# Minibinder variants against a reactive intermediate/imine deaminase

The target was a reactive intermediate/imine deaminase from Burkholderiaceae.

Target sequence: MFPIERFNTTEKLSKAVASGSFIFVSGQVPDNAAASAYDQTLEAMHKVGKYLEVAGGNSSSMLLAVLFVKDLENLEEINRAWGDWLPAGVAPARACVQATPASSQFALQVFAVGQKAIMTGDAAASD

Starting binder sequence: VIVENTISVTRQLVPLIRKIARRLGNTDGDVVVPADGPTDDPEIRELQRLLKLFRAYMYELMAVH

Predicted starting complex, target first:
């Protein structure tokens, strides 16, 4: 059996799942669907960063981000918010795809895959 | 099974996204994919296929039953 850790589990889903070094973050949507595409993107990415941390990673250890974008006309705002949120020098592979988010009221939905962060007291300290 | 499938599709997505981004001149490993539909680019078709699998596998992985 491959061990699976589940984080922030509701009756229907877990917000994050870890297995081995991998962290999978459930598709995050914004809190306020009436906000601008810029603000909705920041809200969704803030949640992604939170769940990466809960599962032992961080926004700098993200490997893949998949953004399902309702309307590609919003890409400039979405990319601006992404750039404002992303830590310097650590861009994951990213795909933005036109598709309906979890609900058509949201500008986007974000899935992420990351890795658990390397603890400084484990491997790196021996250097 | 589902965790292994999700890892496998992730391992295929990352290098494919980066390869397409390099071909298109996007230095940050960034690809914008149009809605599903006809395309004459076989790598974009494969990316679309893998992204659909990824979305389906993620829903299954995250679900609690």
């Amino acid at each position: 059996m491959f061990p699976i850790e589940r984080f922030n589990t509701t009756e229907k889903l877990s917000k994050a799942v870890a297995s081995g070094s991998f962290i999978f973050v459930s598709g995050q949507v914004p809190d306020n669907a009436a906000a601008s595409a810029y603000d909705q993107t920041l809200e969704a990415m803030h949640k992604v960063g939170k769940y990466l941390e809960v599962a032992g990673g961080n926004s700098s250890s993200m490997l893949l981000a998949v953004l399902f974008v309702k309307d590609l006309e919003n890409l400039e705002e979405i990319n601006r918010a992404w750039g404002d949120w992303l830590p310097a020098g650590v861009a994951p592979a990213r795909a933005c795809v036109q598709a309906t988010p979890a609900s058509s009221q949201f500008a986007l939905q974000v899935f992420a895959v990351g890795q658990k962060a390397i603890m400084t007291g484990d491997a790196a300290a021996s250097d | 099974v589902i965790v292994e499938n999700t890892i496998s599709v992730t391992r295929q997505l990352v290098p494919l996204i980066r390869k397409i981004a390099r071909r298109l001149g996007n230095t940050d490993g960034d690809v914008v994919v149009p809605a599903d539909g006809p395309t004459d680019d076989p790598e974009i078709r494969e990316l679309q296929r893998l992204l659909k699998l990824f979305r389906a596998y993620m829903y299954e992985l995250m679900a609690v039953h």

No measurements stand behind the structures or binding outcomes described here; all are computed predictions.

## P34K

Adding P34K to the starting binder was predicted to make binding tighter. On the binder's strand, proline had only grazed target L72 and Q98, whereas lysine packed against Q98. Removing proline may also have helped this strand pair with the target's. Although binder L51 lost contact with target A95, the variant became the reference, the design on which further mutations were made.

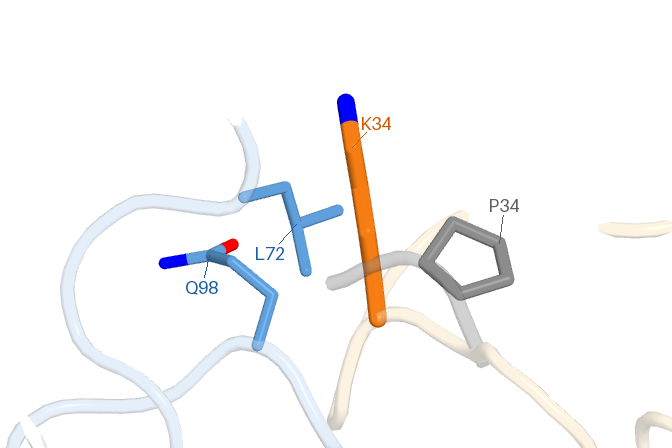
P34K beside target L72 and Q98, with the old side chain in gray, the new one in orange and target residues in blue. These views use one predicted model apiece and draw its polar contacts as dashes; the text follows the consensus of the predictions, so the two can differ.

## D30E + L61V + V64E

The D30E + L61V + V64E variant, set against the reference, was a weaker predicted binder. E30 kept the salt bridge to target R94, and V61 still touched target V17 and F24. In the binder's tail, however, E64 gave up valine's backbone hydrogen bond to target K12 and its packing against K12 and L13. That loosening was a plausible cause, though it was not isolated.

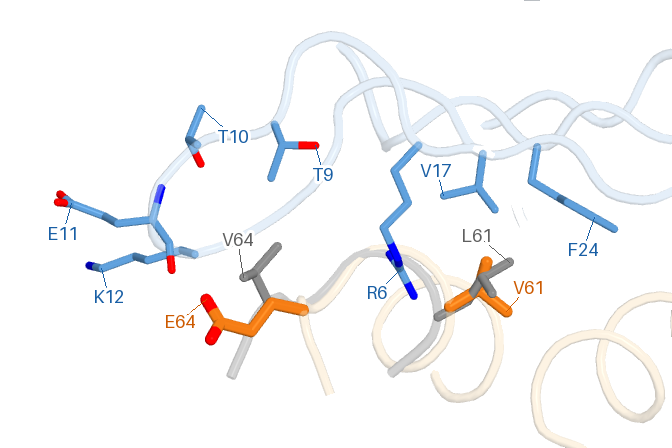
V64E and L61V with target R6, E11, K12, V17 and F24.

## M62W

For M62W, the computed change in binding was a decrease. At the end of the binder's second helix, methionine had lain against target V17, F24, V25 and S26. Tryptophan retained only the S26 contact and the backbone hydrogen bond to target S14, suggesting that its rigid ring fitted poorly where a flexible chain had settled.

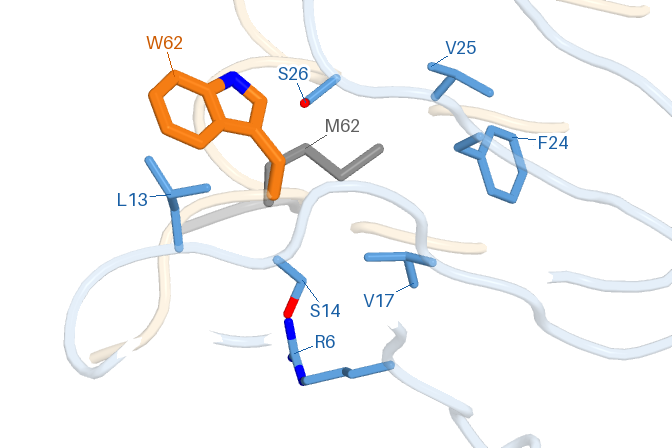
M62W near target S14, V17, F24, V25 and S26.

## M58I

Introducing M58I was expected to weaken binding. This second-helix methionine had spanned target F24 and F111, but isoleucine reached only F111, and binder R55 lost its hydrogen bond to target Q109. Branching close to the backbone probably gave the wrong shape for meeting both rings.

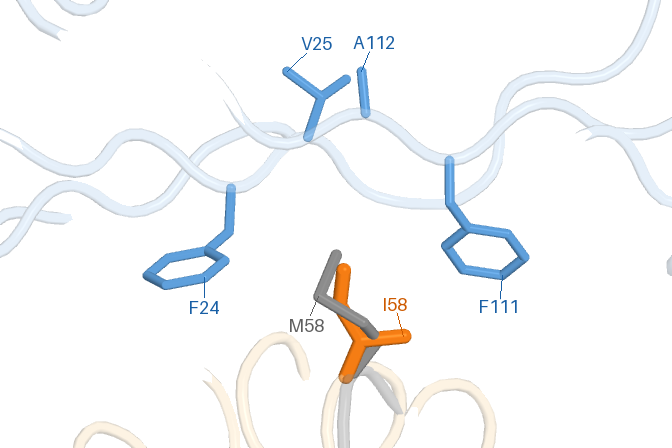
M58I with target F24, V25, F111 and A112.

## A35V + L51A

Compared with the reference, A35V + L51A was modelled as a far weaker binder. L51, on the second helix, had packed against target V66 and V97, and alanine scarcely reached the surface. In the loop after the strand, V35 picked up target V97, while binder K34 lost target Q98. A hydrophobic gap left by leucine was a likely cost, although either mutation could have contributed.

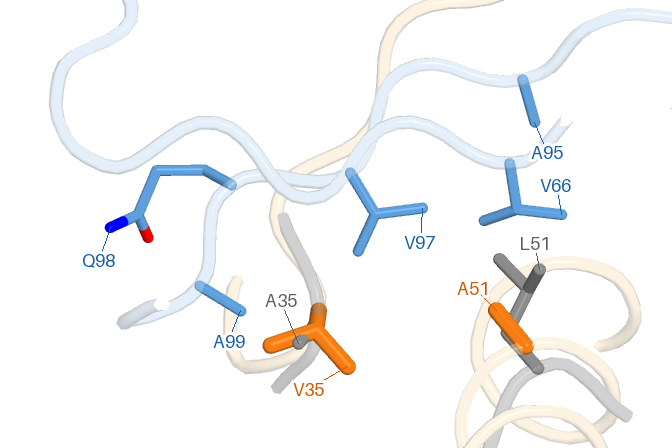
A35V and L51A near target V66, V97 and Q98.

## L13F + D30P + A35R

Predicted binding decreased with L13F + D30P + A35R. On the first helix, F13 added target V66, and R35 reached target V97 and A99. P30, however, forfeited the salt bridge to target R94, and binder I17, K34 and L51 lost target A95, Q98 and V66, respectively. Proline may have strained the strand, or the larger residues may have displaced their neighbours.

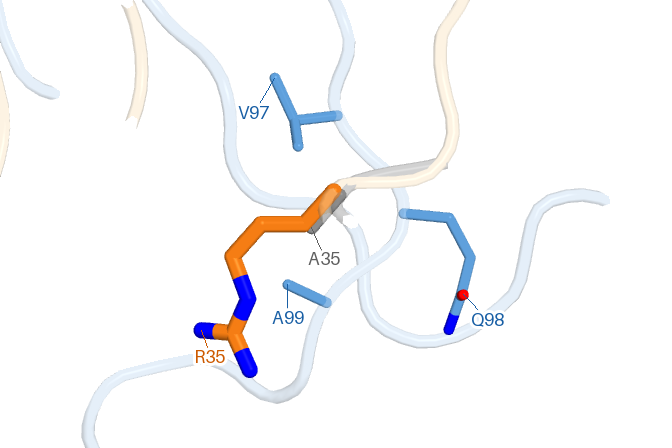
A35R beside target V97, Q98 and A99.

## D30T + M62A

Adding D30T + M62A was predicted to tighten binding, and both mutations joined P34K in the reference. T30 replaced the salt bridge to target R94 with a hydrogen bond and still packed against it; threonine's preference for strands may have helped. A62 shed methionine's packing but kept the backbone bond to target S14 and gained one to target R6. This variant alone could not separate the two effects.

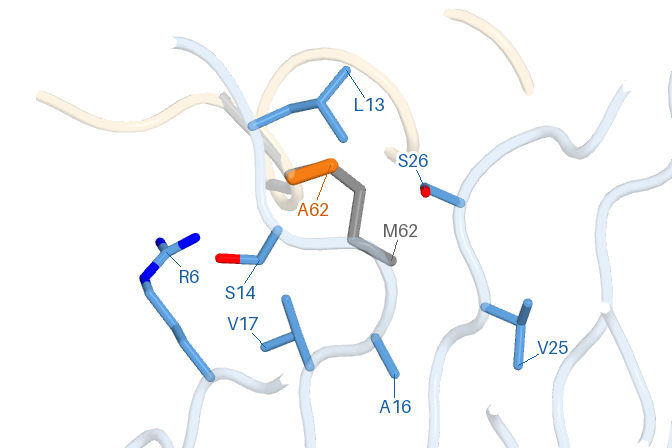
M62A with target R6, S14, V17, V25 and S26.

## V31E + R55E + V64Y

The V31E + R55E + V64Y variant was a much weaker predicted binder than the reference. E31 lost the backbone hydrogen bonds pairing the binder's strand with target R94 and C96. On the second helix, E55 kept target F68 but lost arginine's packing against target F111 and its hydrogen bonds to Q109 and the T100 backbone. Y64 moved its packing to target R6 and T9. Damage to both strand and helix probably explained the size of the drop.

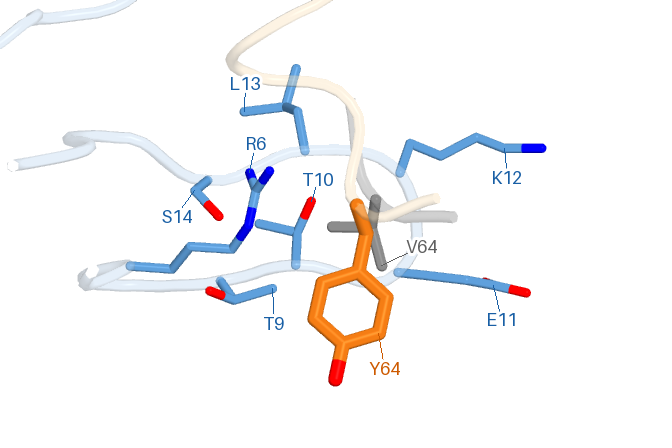
V64Y near target R6, T9, K12 and L13.

## A62M

For A62M, the computed change in binding was negligible, and alanine stayed. Methionine regained target V17, F24, V25 and S26 while losing the backbone bond to target R6, so its extra packing brought no evident net benefit. Because T30 remained in place, this reversal pointed to D30T as the source of the earlier gain.

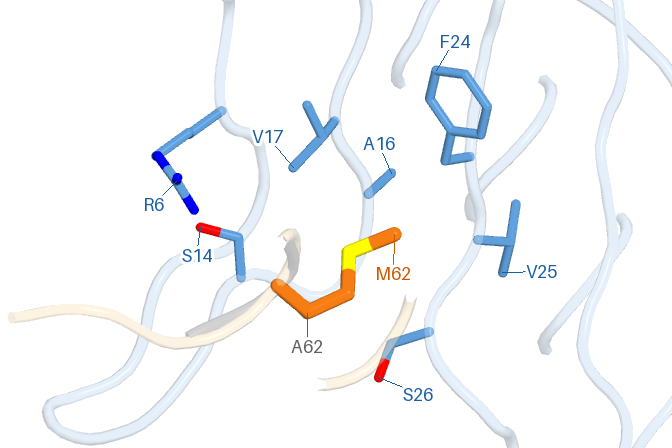
A62M among target R6, S14, V17, F24, V25 and S26.

## V33I + L61I

Introducing V33I + L61I was expected to leave binding about the same, and neither was kept. I33 preserved the strand's backbone bonds to target C96 and Q98 and its packing against V97. I61 likewise maintained leucine's contacts with target R6, V17 and F24. Both sites appeared to accept a similar aliphatic side chain.

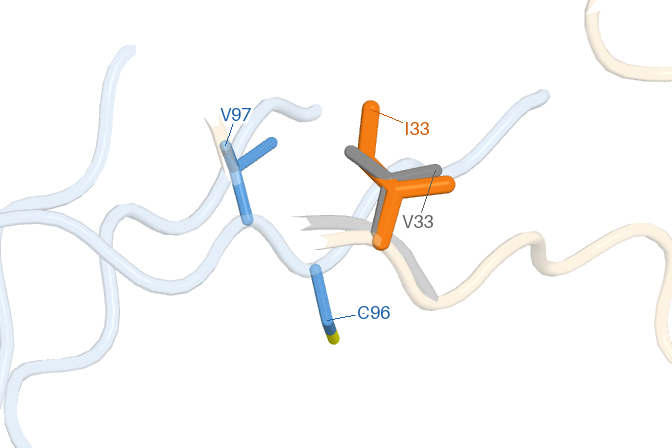
V33I beside target C96 and V97.

## A35E + L61M + A63P

Set against the reference, A35E + L61M + A63P was predicted to bind far more weakly. E35 added packing against target V97 and A99, and M61 kept leucine's contacts. In the tail, P63 lost the backbone hydrogen bond to target R6, and binder R55 also lost its bond to target Q109. Proline may have distorted the end of the helix, or glutamate may have sat poorly against nonpolar neighbours.

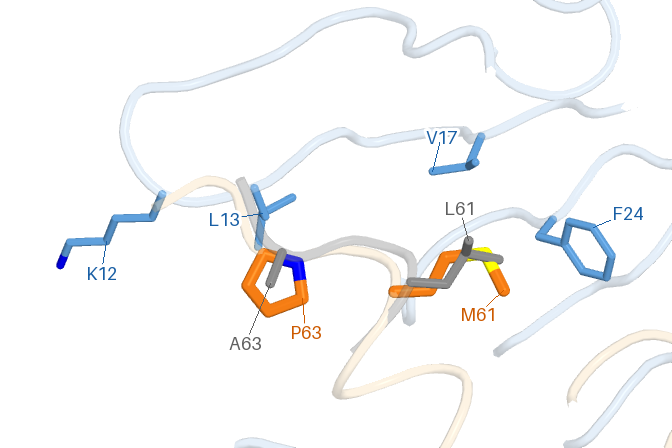
L61M and A63P with target K12, L13, V17 and F24.

## G29Q + Y59E

Computed binding showed essentially no change with G29Q + Y59E, so the reference stood. In the loop before the strand, Q29 added a hydrogen bond to the backbone of target A91 and packed against P92. On the second helix, E59 kept target F111 but lost tyrosine's hydrogen bond to target Q109. A gain and a loss may have cancelled.

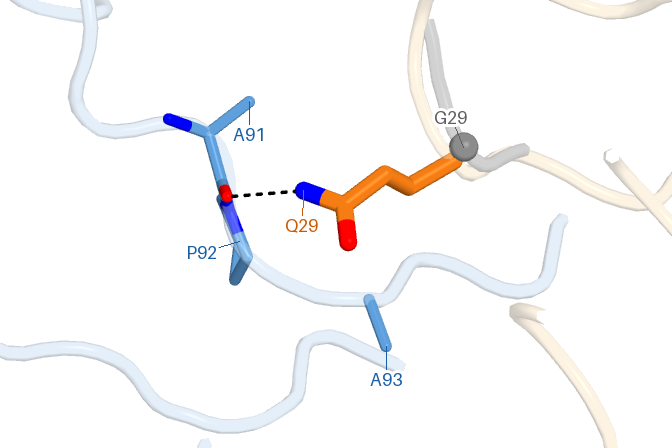
G29Q beside target A91, P92 and A93.

## R11Y + R18D + L61Q

Adding R11Y + R18D + L61Q made no appreciable difference to predicted binding, and the set was not carried forward. On the first helix, Y11 settled against target F22, while D18 abandoned a marginal contact with target A91 through A93. Q61 lost target V17 but retained F24 and the backbone bond to R6. These positions seemed tolerant, although opposing effects could have been hidden.

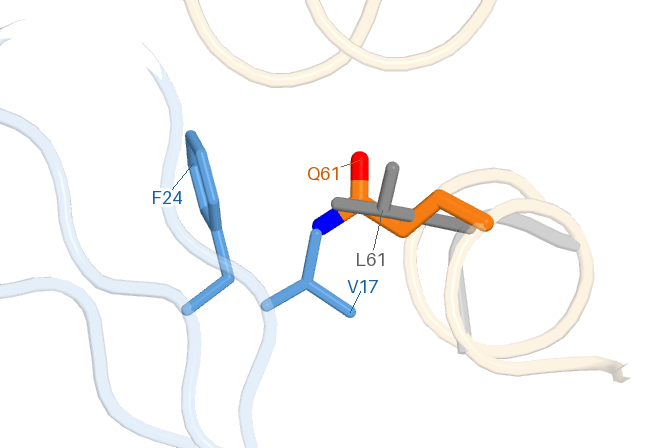
L61Q with target V17 and F24.

## I17D

The I17D variant was modelled as a weaker binder than the reference. This first-helix isoleucine had rested against target A93 and R94, and aspartate exchanged that packing for a hydrogen bond to the R94 backbone. The bond probably could not repay the lost nonpolar contact and the cost of partly burying a charge.

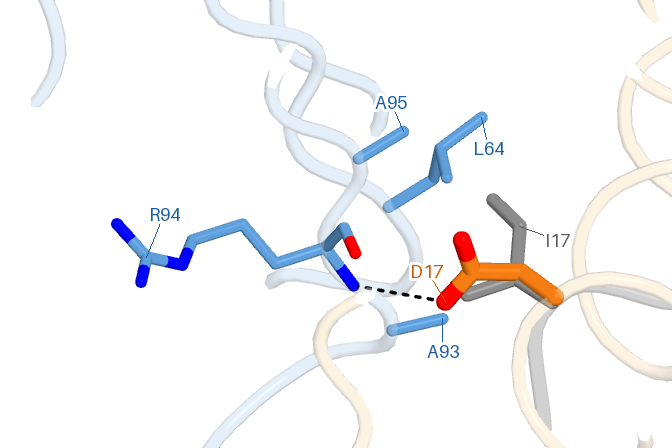
I17D near target L64, A93, R94 and A95.

## I17L + D28F + V31A

For I17L + D28F + V31A, the predicted change in binding was a large decrease. L17 left target A93 and R94 for V113, loop residue F28 found no stable partner, and A31 kept its backbone pairing. Along the first helix, binder V3 and T6 lost target I4 and F24, while binder L13 and V14 gained target F24 and F22. This suggested a shifted helix, which no single mutation could be blamed for.

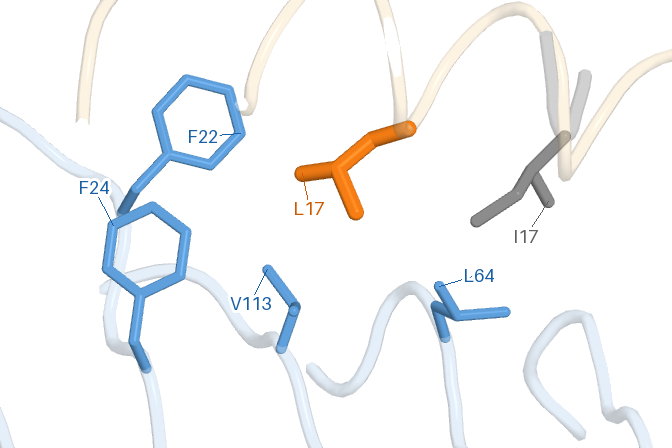
I17L with target F22, F24, L64 and V113, showing the old binder superimposed on the new pose.

## T30S

Introducing T30S was expected to leave binding much as it was, and threonine stayed. Serine preserved both the hydrogen bond and the packing with target R94. The shared hydroxyl therefore seemed to matter more than threonine's methyl group or its strand preference.

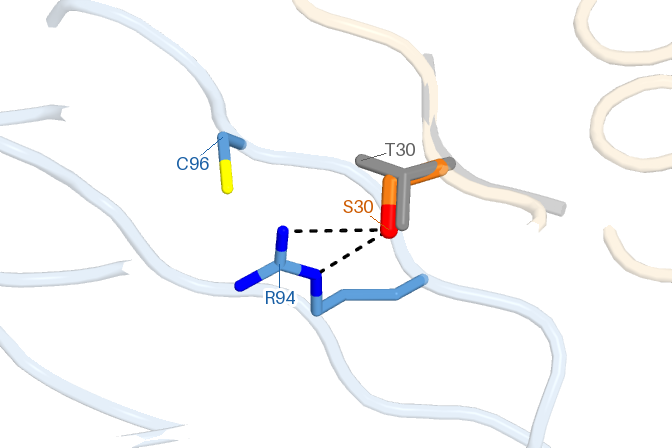
T30S beside target R94 and C96.

## T6V

The T6V variant was equivalent to the reference in predicted binding and was not retained. Valine lay against target F24 as the similarly shaped threonine had, suggesting that this first-helix position did not need a hydroxyl.

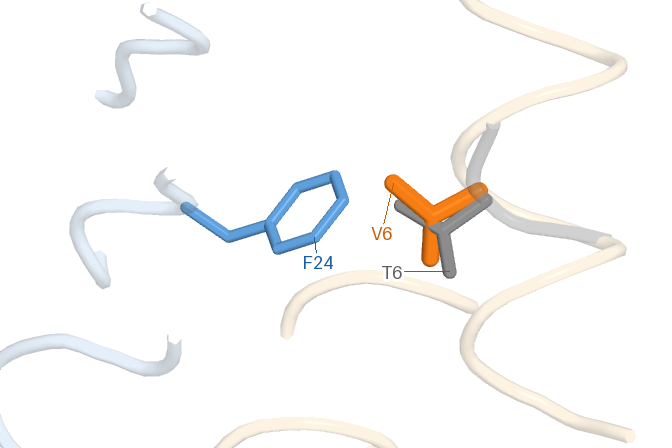
T6V next to target F24.

## V1S + N5K + G29Q

Computed binding increased with V1S + N5K + G29Q, and this variant became the reference. At the binder's N-terminus, S1 only brushed target M1, and K5 on the first helix had no lasting contact. Q29 again bonded to the backbone of target A91 and packed against P92, while keeping its backbone bond to target R94. It offered the clearest structural explanation, but G29Q was never tested alone.

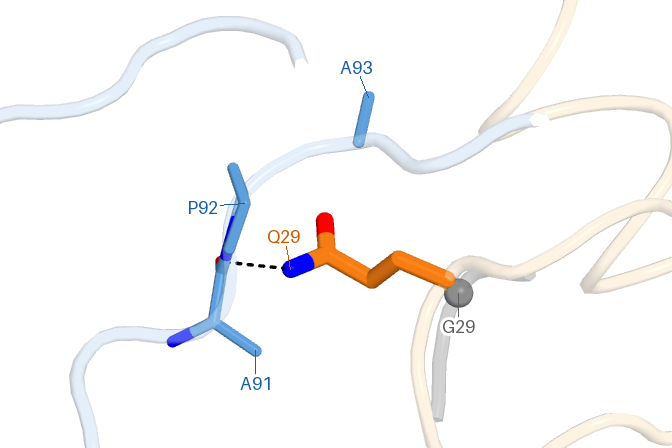
G29Q with target A91, P92 and A93.

## M58L

Adding M58L left predicted binding about the same, so methionine stayed. Leucine reached both target F24 and F111, although binder T10 lost target L64. The contrast with M58I suggested that position 58 needed a shape able to span both rings, in addition to being hydrophobic.

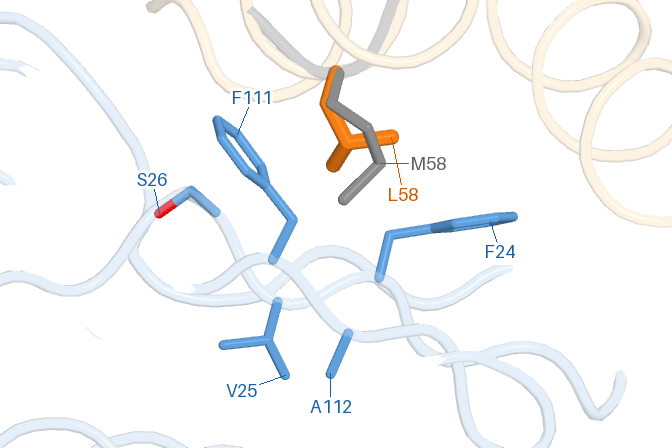
M58L among target F24, V25, S26, F111 and A112.

## The final design

The best design carried V1S + N5K + G29Q + D30T + P34K + M62A. It was predicted to bind far better than the starting binder, and its interface was modelled with confidence.

Final binder sequence: SIVEKTISVTRQLVPLIRKIARRLGNTDQTVVVKADGPTDDPEIRELQRLLKLFRAYMYELAAVH

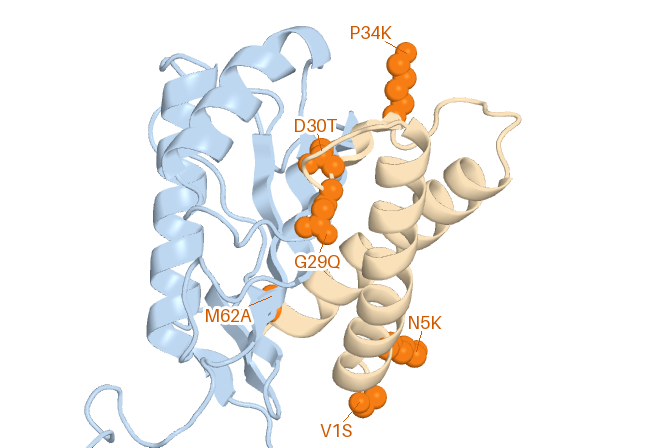
The final complex, with the target in pale blue, the binder in pale orange and side chains that differ from the start as orange spheres.

## What the target wants from a binder

The predictions favored a binder strand paired with target R94 through Q98 by the backbones of positions 29, 31, 33 and 35. Along it, they supported threonine or serine at 30, lysine over proline at 34 and, less certainly, glutamine at 29. Binder V32 covered target L72 and L75, and position 33 accepted valine or isoleucine.

On the helices, the favored designs kept a largely hydrophobic face: I17 against target A93 and R94, L51 against target V66 and V97, and methionine or leucine at 58 across target F24 and F111. Binder I7, T10 and F54 also lined this face but were never varied. Binder R55 looked worth preserving, since every variant that lost its hydrogen bond to target Q109 had weaker predicted binding. Near the C-terminus, the binder's backbone bonded to target R6, K12 and S14, with some freedom at 61 and either alanine or methionine at 62.

The predictions argued directly against aspartate at binder position 17, isoleucine at 58 and tryptophan at 62. Larger residues at 35, alanine at 51, proline at 30 or 63, and glutamate at 31, 55 or 64 appeared only in combinations predicted to bind more weakly, so their individual costs remained uncertain. Overall, added contacts were favored only when the strand pairing and the main hydrophobic packing survived.